# A nanobody against a tapeworm thioredoxin domain

A tryptophan stood out at this site, in a loop just ahead of the Cys-Gly-His-Cys motif of the target, a thioredoxin domain-containing protein from Taeniidae. All structures and binding effects described here were computed, and nothing was measured.

Target sequence: MSKYEGSVQELDPHRLGQIEKQSRYSKTTHVILFYAAWCGHCEDLMSTFNEAAKVLSAKYSDIAFGKIDASKYKQELVHHDIKGYPTLMTLVDGNYKKFSGKRTLENISDFVGNSMSK

Starting nanobody (VHH): QVQLQESGGGLVQAGGSLRLSCAASGRTFSIEAMGWFRQAPGKEREFVAAVRWSDGKTYNADSVKGRFTISRDNAKNTVSLQMNSLKPEDTAVYYCAALVYNGVTGLFYDYWGQGTQVTVSS

Computed backbone of the complex, before any changes:
């Protein structure tokens, strides 16, 4: 299952850095999944994440979804405090917030909505 | 906490074979997958092969399909990588890795060995 689906952008450390620099000057909320591509157990979360991207992008105009293989880029992501997989974060006005709880569409949608509304 | 110990690396002529082994110790009851990655000088670490613990399904990178076989010891937390038809481009440090599920955090954690050198001479 290697195909990128929906509006979720596959990121590398360079592109993530650009997003982080721009976040302080943009209204866009970035929702970023830090995952491990070699783990077959991540397939269900990836499906849920892709669905959240579709639903929330239809609901909000200032939102973008991305994912990055944090096991591949572990050295480049040492400052992101990725302790395990998957780790889901929002980036709003230059600030990361980390999702916690059951990884359901409802809980992810609530987390993103709360991150956007402040 | 999981510790991984690789063995079996070395020097081999092109066309030859090697068998790598990796033993997991510590809190191994929650291992979900084990596998091998490799890194050649100046290149990014790349996936080689993995085996899923729940059903034994194996995964191989396209570059090694038909040449490398990963296997799991049913009674032990040990994986082996049989490497046949070796090529100079297979030269790299091979790292054993494990994904471990933590039921308290709900996350998967990766653990890595120290690596073993494989050198394939022409």
């Amino acid at each position: 299952m290697s195909k990128y689906e929906g509006s979720v952008q596959e990121l590398d450390p360079h592109r993530l850095g650009q997003i982080e620099k721009q976040s302080r000057y943009s209204k866009t909320t970035h929702v970023i999944l830090f995952y491990a591509a070699w783990c077959g157990h991540c397939e269900d979360l990836m499906s849920t994440f892709n669905e959240a991207a579709k639903v929330l992008s239809a609901k909000y105009s200032d939102i973008a979804f991305g994912k990055i293989d944090a096991s591949k880029y572990k050295q480049e992501l040492v400052h992101h405090d990725i302790k395990g997989y998957p780790t889901l974060m929002t980036l709003v006005d230059g600030n990361y917030k980390k999702f916690s709880g059951k990884r359901t569409l409802e809980n992810i949608s609530d987390f993103v909505g709360n991150s956007m509304s402040k | 906490q999981v510790q991984l110990q690789e063995s079996g690396g070395g020097l081999v002529q092109a066309g030859g074979s090697l068998r790598l082994s990796c033993a997991a110790s510590g809190r191994t009851f929650s291992i979900e997958a084990m596998g091998w990655f490799r890194q050649a000088p100046g290149k990014e670490r790349e996936f080689v092969a993995a085996v899923r613990w729940s059903d034994g399904k194996t995964y191989n990178a396209d570059s090694v399909k038909g040449r490398f076989t990963i296997s799991r010891d049913n009674a032990k937390n040990t994986v082996s990588l049989q490497m046949n038809s070796l090529k100079p481009e297979d030269t790299a440090v091979y790292y054993c890795a494990a994904l471990v599920y933590n039921g308290v955090t709900g996350l998967f954690y990766d653990y890595w060995g120290q690596g073993t050198q494989v050198t394939v001479s022409s």

Residues were numbered sequentially along each chain, without an antibody scheme. At the start, that tryptophan, Trp38, lay against the binder's framework residues Phe37 and Phe47 and its CDR3 residues Ala97 and Leu99. More of CDR3 ran alongside the target's Lys83 to Pro86 loop. A script made each set of swaps on the current lead, initially this starting nanobody.

## Design 1: Asp110→Lys

Asp110 in CDR3 formed a salt bridge with target Lys74 and both touched and hydrogen-bonded to Tyr85. Changing it to lysine was predicted to be deleterious, and the swap was dropped. No reliable pose emerged, but repulsion between the two lysines was a likely cause.

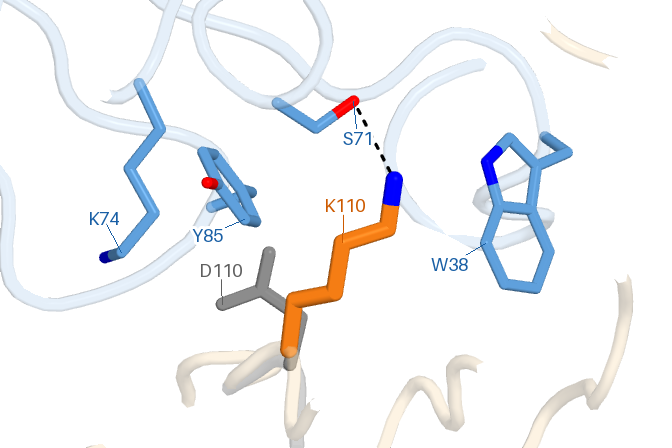
Asp110→Lys near target Lys74 and Tyr85, with the old side chain gray, the new one orange and target residues blue. Only one of the repeated predictions is pictured each time, with dashes for its possible hydrogen bonds; some don't hold up in repeat predictions, and the text doesn't count them.

## Design 2: Ala97→Ile + Leu99→Met + Leu107→Ile

In CDR3, Ala97 touched target Trp38, Leu99 touched Trp38 and Cys39, and Leu107 lay on Gly84 and Pro86. This design scored far below the current lead and could not be placed with confidence. All three positions stayed hydrophobic, so shape was the probable problem, though no single swap could be blamed.

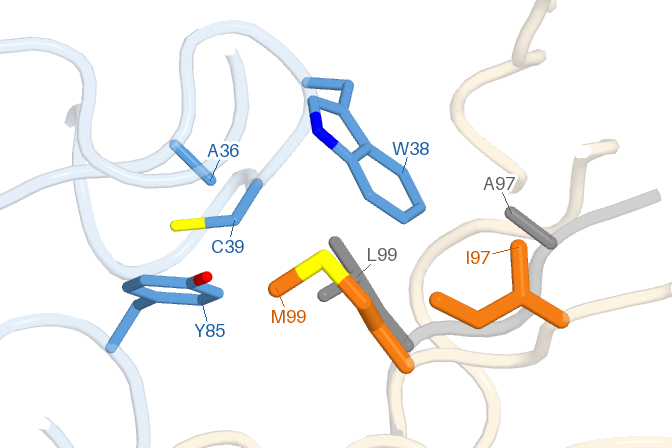
Ala97→Ile and Leu99→Met beside target Trp38, Cys39 and Tyr85.

## Design 3: Glu32→Asp + Arg52→His

Glu32 in CDR1 only grazed target His41, and Arg52 in CDR2 had no lasting partner. Predicted affinity increased, and this became the current lead. Asp32 hydrogen-bonded to His41, while His52 bonded to the Trp38 backbone and rested on Gly40. The binder's Leu99 also reached Tyr85. Shorter side chains may have fitted more closely around the cysteine motif, although their contributions were not separated here.

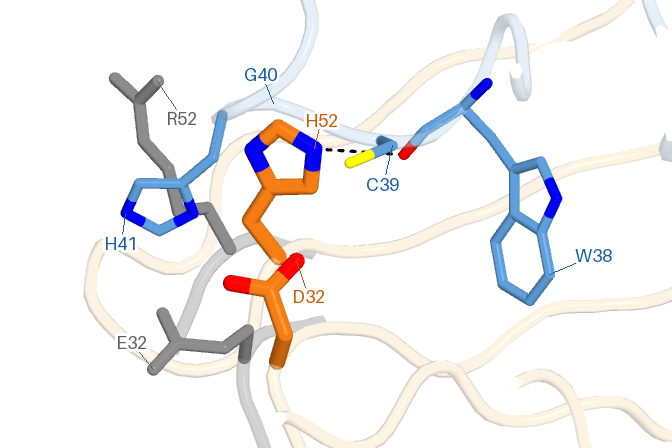
Glu32→Asp and Arg52→His with target Trp38, Gly40 and His41.

## Design 4: Gly35→Lys + Gly106→Pro + Phe108→Trp

Gly35 in CDR1 brushed target Trp38. In CDR3, the Gly106 backbone bonded to Arg103, while Phe108 leaned on Cys39 and His41 and shared a backbone hydrogen bond with Tyr85. The combination was predicted to be very harmful and gave no dependable pose. A charge beside the tryptophan, a proline-constrained backbone or a larger ring could each have been responsible.

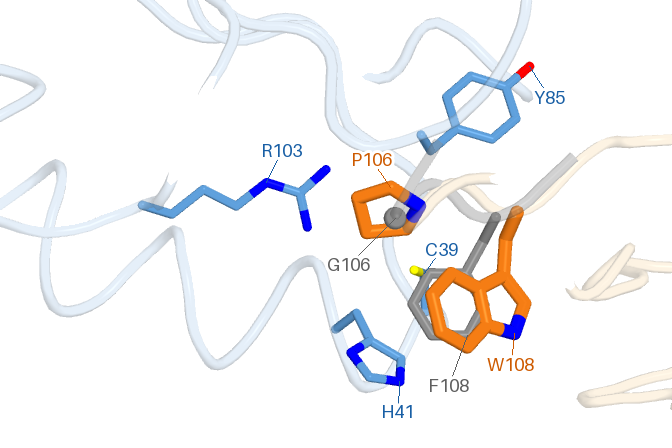
Gly106→Pro and Phe108→Trp near target His41, Tyr85 and Arg103.

## Design 5: Phe108→Ala

This swap removed the CDR3 ring that lay against target Cys39 and His41. The design ranked far higher and took over as the current lead. Ala108 kept the backbone bond to Tyr85. Binder Asp32 gained a bond to the His41 backbone, Tyr59 bonded to Glu43 and Tyr101 met His41, although Asp110 lost its bond to Tyr85. The ring had probably been holding neighboring loops away from the target.

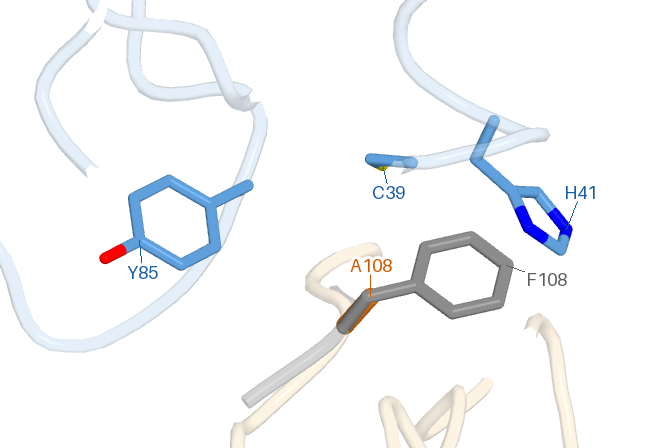
Phe108→Ala among target Cys39, His41 and Tyr85.

## Design 6: Tyr101→Val + Gly106→Asp + Asp110→Glu

Within CDR3, Tyr101 touched target His41, Gly106 bonded to Arg103 through its backbone, and Asp110 paired with Lys74. Together the swaps were predicted to be beneficial, and all were carried forward.

Val101 still touched His41. Asp106 kept the backbone bond and added a salt bridge to Arg103 and a hydrogen bond to His41. Glu110 retained Lys74, bonded to Ser71 and Tyr85, and lay against the latter. The new charge at 106 and the longer reach at 110 were both plausible contributors.

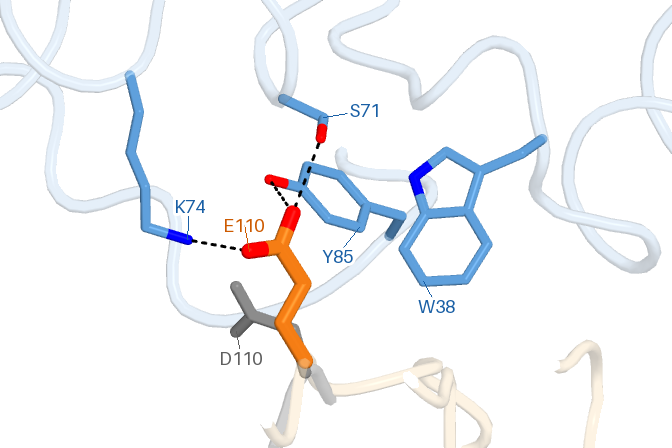
Asp110→Glu with target Ser71, Lys74 and Tyr85.

## Design 7: Ala98→Tyr + Leu107→Phe + Tyr109→Gln

Of these CDR3 residues, Ala98 skimmed target Trp38, Leu107 covered Gly84 and Tyr85, and Tyr109 covered Lys83 and Gly84. Predicted affinity decreased sharply. Tyr98 still hardly met Trp38, Phe107 contacted Gly84, Pro86 and Arg103, and Gln109 bonded to the Lys83 backbone. Binder Asp32 and His52 both lost Cys39, suggesting that repacking CDR3 had disturbed the other loops.

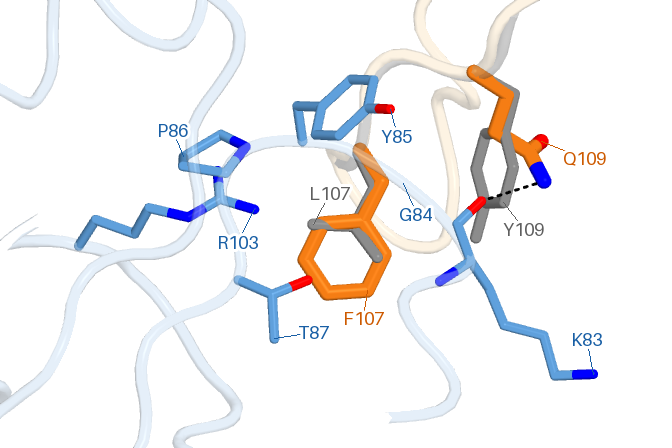
Leu107→Phe and Tyr109→Gln along target Lys83 to Thr87, with Arg103.

## Design 8: Leu99→Gly + Asp106→Glu

Leu99 sat among target Trp38, Cys39 and Tyr85, while Asp106 linked His41 and Arg103. The pair ranked far below the current lead, with no trustworthy pose. Glycine presumably left a hydrophobic cavity, though the longer acid may also have fitted poorly.

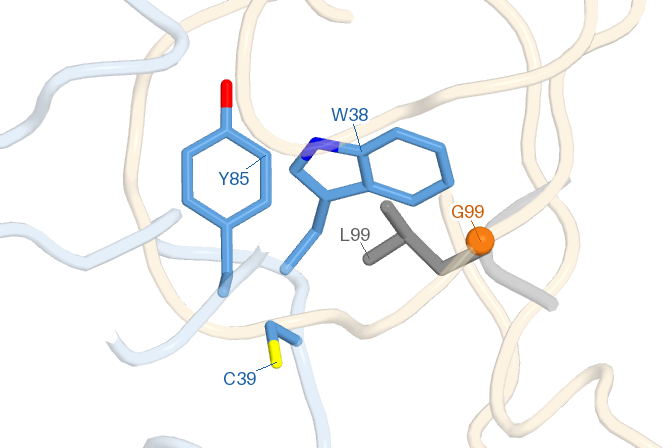
Leu99→Gly, laid onto the earlier design's pose, with target Trp38, Cys39 and Tyr85.

## Design 9: Leu107→Tyr

Leu107 in CDR3 rested on target Gly84 and Tyr85. Tyrosine here was predicted to be harmful. It touched Gly84, Pro86 and Arg103 and even bonded to the backbone of target Phe99, but no longer met Tyr85. The extra contacts did not explain the result; perhaps leucine's fit against Tyr85 was worth more.

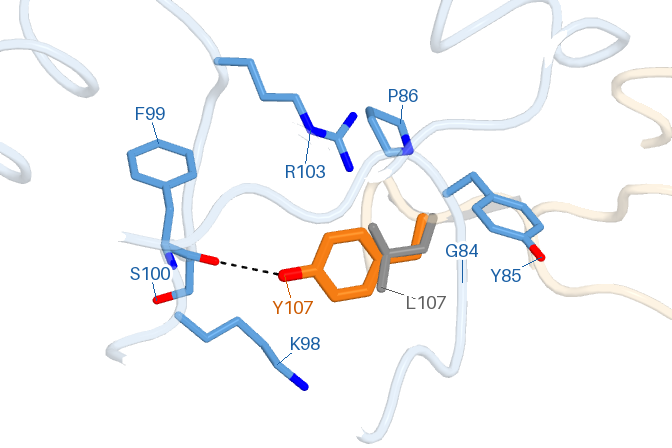
Leu107→Tyr near target Gly84, Tyr85, Pro86, Phe99 and Arg103.

## Design 10: Ala98→Ile

Ala98, at the base of CDR3, made only marginal contact with target Trp38. With isoleucine the design scored far below the current lead, and its placement was uncertain. So slight a contact could hardly account for that, and the branched side chain may instead have crowded the nanobody's own loop.

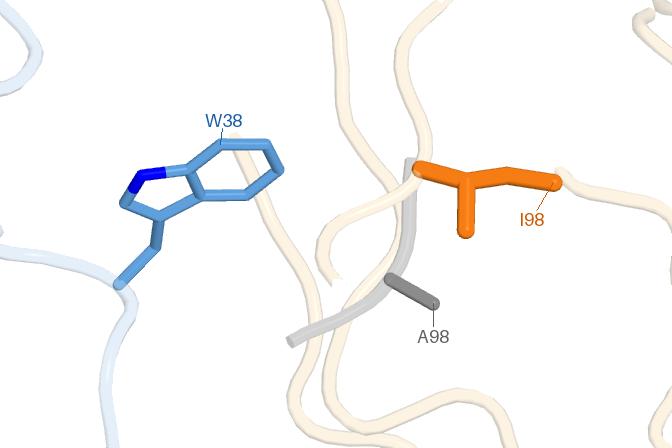
Ala98→Ile beside target Trp38.

## Design 11: His52→Phe + Leu99→Ile

His52 bonded to the target's Trp38 backbone and touched Cys39, Gly40 and Glu43, while Leu99 contacted Trp38, Cys39 and Tyr85. These swaps were predicted to be strongly deleterious. Phe52 touched only Trp38, Ile99 missed Tyr85, and binder Lys57 lost a salt bridge to Glu43. Either the loss of polarity at 52 or the earlier branch point at 99 could have loosened the fit.

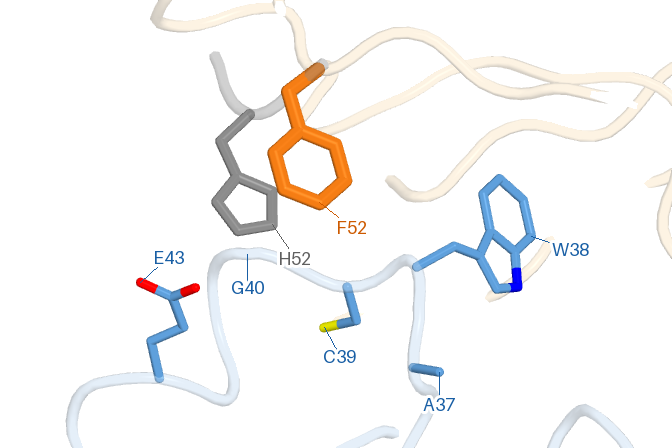
His52→Phe with target Trp38, Cys39, Gly40 and Glu43.

## Design 12: Asp32→Gln + Asp106→Glu + Ala108→Asn

Asp32 touched target Cys39 and bonded to the Gly40 and His41 backbone and the His41 side chain. Asp106 held His41 and Arg103, and Ala108 paired with the Tyr85 backbone. A large decrease in predicted affinity followed, without a convincing pose. Every swap lengthened a side chain near His41, so crowding was plausible, as was a cost for losing the charge at 32.

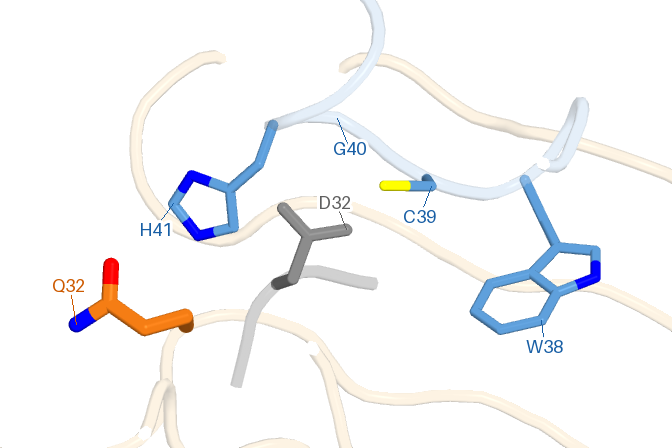
Asp32→Gln beside target Cys39, Gly40 and His41.

## Design 13: His52→Arg

This swap restored the original CDR2 residue where histidine contacted target Trp38, Cys39, Gly40 and Glu43. It was predicted to be neutral, and the current lead kept histidine. Arg52 traded those contacts for a salt bridge with Glu43, which may have compensated. The result also hinted that Asp32 had mattered more in design 3, although the background had since changed.

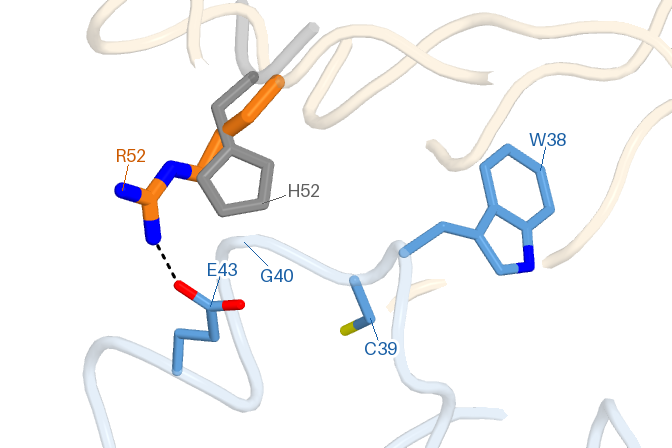
His52→Arg near target Trp38, Gly40 and Glu43.

## Design 14: Asp32→Glu + Val101→Tyr

Asp32 sat against target Gly40 and His41 at the start of a helix, and Val101 touched His41. Restoring both starting residues gave a design that ranked lower. Glu32 made the same hydrogen bonds and Tyr101 still met His41, but binder His52 lost Cys39 and Glu43. The added bulk may have nudged CDR2 away.

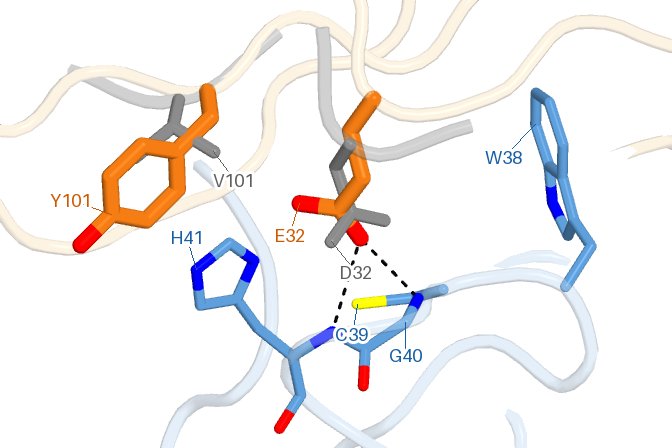
Asp32→Glu and Val101→Tyr around target Gly40 and His41.

## Design 15: Leu99→Val + Tyr109→Leu

Leu99 spanned target Trp38, Cys39 and Tyr85, and Tyr109 lay over Lys83 and Gly84. Shrinking both was predicted to be very harmful. Val99, like isoleucine before it, fell short of Tyr85, and Leu109 scarcely reached either partner. Thinner packing along that target loop was the likely cost.

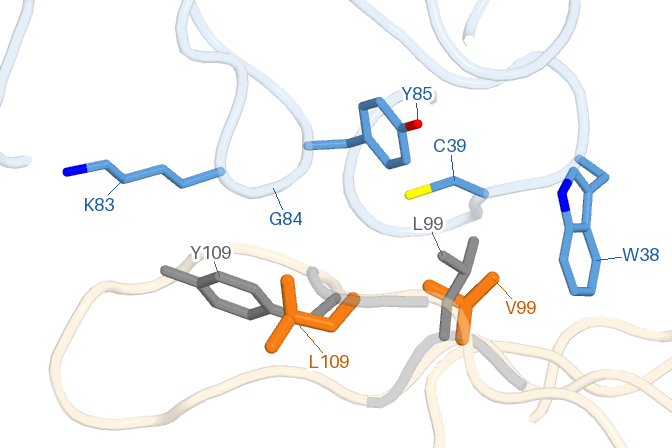
Leu99→Val and Tyr109→Leu with target Trp38, Lys83, Gly84 and Tyr85.

## Design 16: Asp32→Gly + Leu107→Thr + Tyr109→Phe

Asp32 bonded to target Gly40 and His41, while Leu107 and Tyr109 together covered Lys83 through Tyr85. The design scored far below the current lead, and no pose was well defined. Removing the carboxylate was one suspect, but the smaller, polar threonine and the missing tyrosine hydroxyl could not be excluded.

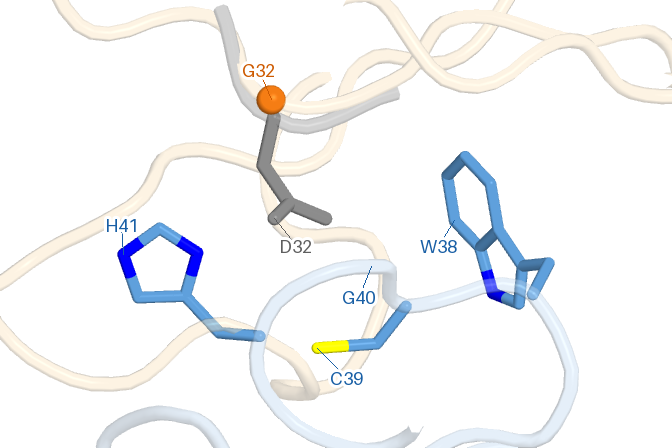
Asp32→Gly, laid onto the earlier design's pose, near target Cys39, Gly40 and His41.

## Design 17: His52→Arg + Asp106→Gly + Glu110→Asp

His52 lay against the target's cysteine motif, Asp106 held His41 and Arg103, and Glu110 engaged Ser71, Lys74 and Tyr85. With all three reverted, predicted affinity decreased greatly. Arg52 paired with Glu43, which binder Lys57 and Tyr59 released. Gly106 made only backbone bonds, and Asp110 kept only Lys74. Since Arg52 alone had been neutral, the CDR3 swaps were the likelier cause.

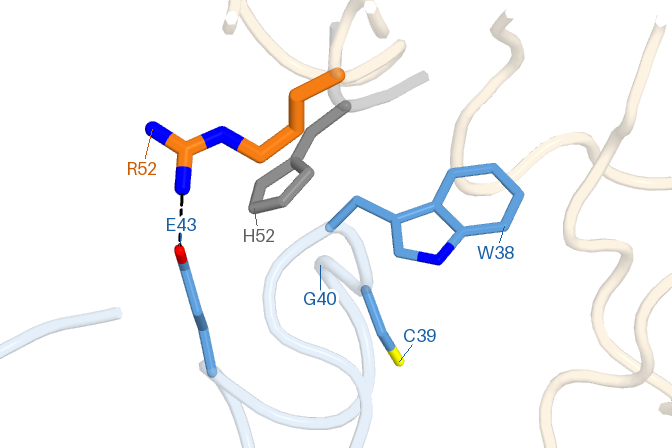
His52→Arg with target Trp38, Cys39, Gly40 and Glu43.

## Design 18: Asp106→Gly

Here only Asp106 changed, giving up the side chain that engaged target His41 and Arg103. The design ranked far lower. The nanobody adopted a different pose, with Gly106 just brushing target Gln9 and Ala64. The aspartate probably helped anchor CDR3, although glycine had been compatible with the original site in other backgrounds.

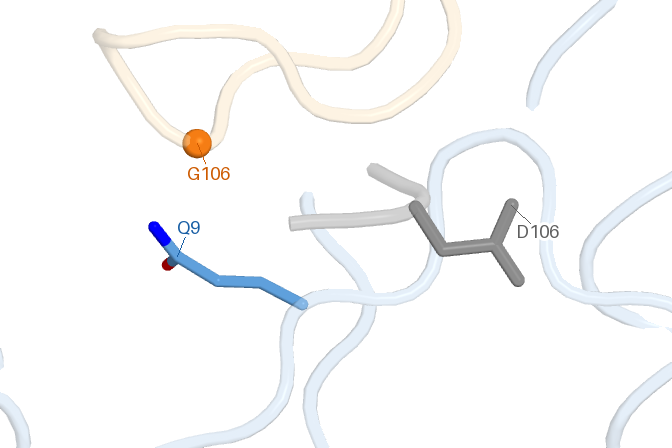
Asp106→Gly near target Gln9, with the old binder laid onto the new pose.

## Design 19: Phe29→Ser + Tyr59→Ser + Gly103→Ala

Phe29 in CDR1 and Gly103 in CDR3 had no persistent target contacts, while Tyr59 in CDR2 bonded to Glu43. The set was predicted to be helpful and was kept. Neither serine settled on the target, and Ala103 only grazed Lys102. Elsewhere, binder Phe47 met Trp38 and the Thr105 backbone bonded to Arg103, while Asp32 lost its bond to the His41 side chain and His52 its bond to Trp38. These mixed changes offered no clear explanation.

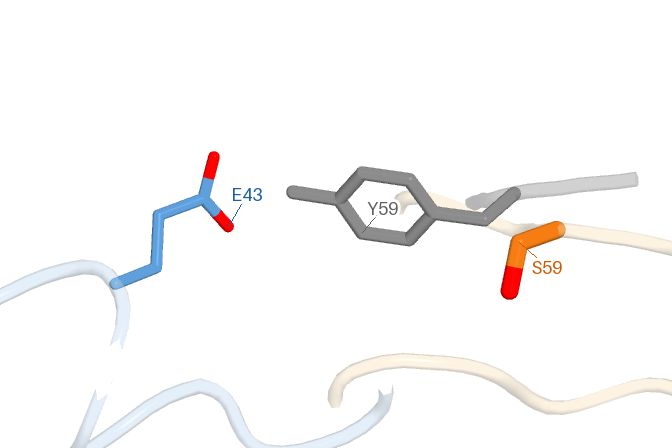
Tyr59→Ser beside target Glu43.

## The resulting nanobody

Design 19 was the best overall, ranking far higher than the start, with a confidently predicted interface. It carried Phe29→Ser + Glu32→Asp + Arg52→His + Tyr59→Ser + Tyr101→Val + Gly103→Ala + Gly106→Asp + Phe108→Ala + Asp110→Glu.

Final sequence: QVQLQESGGGLVQAGGSLRLSCAASGRTSSIDAMGWFRQAPGKEREFVAAVHWSDGKTSNADSVKGRFTISRDNAKNTVSLQMNSLKPEDTAVYYCAALVVNAVTDLAYEYWGQGTQVTVSS

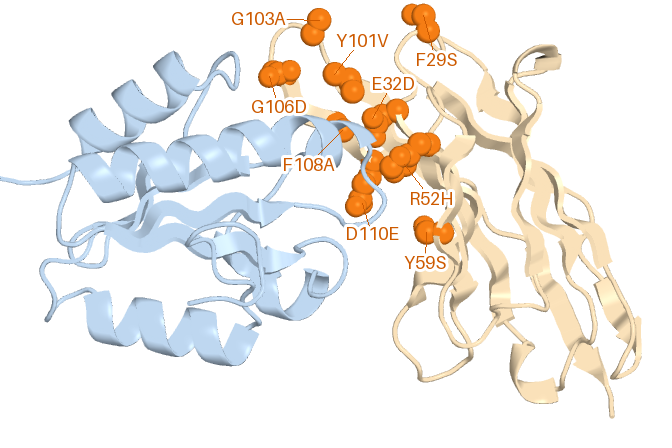
The whole final complex, with the target pale blue, the binder pale orange and side chains that differ from the start as orange spheres.

## What this target wanted from a binder

The predictions favored a hydrophobic pocket for target Trp38, built from binder Ala33, Phe37, Phe47, Ala50, Ala97 and Leu99. Leucine at 99 also reached Tyr85, which isoleucine and valine missed. Along the target's Lys83 to Tyr85 stretch, they favored Leu107 and Tyr109 flanking a small residue at 108 that paired backbone to backbone with Tyr85. Alanine there gave the only gain traced to a single swap.

Around that core, the predictions favored acids of particular lengths: Asp32 at the helix start formed by target Gly40 and His41, Asp106 between His41 and Arg103, and Glu110 against Lys74 and Tyr85. Single swaps supported having an acid at 106 and 110, whereas the length preferences rested on combined swaps. Binder Val101 covered His41, Lys57 paired with Glu43, and position 52 accepted histidine or arginine.

The clearest things to avoid, by these predictions, were lysine at 110, loss of the aspartate at 106, bulk at 98, and aromatic rings at 107 or 108. Every design that replaced Leu99 or Tyr109 also ranked far lower, though always alongside other swaps.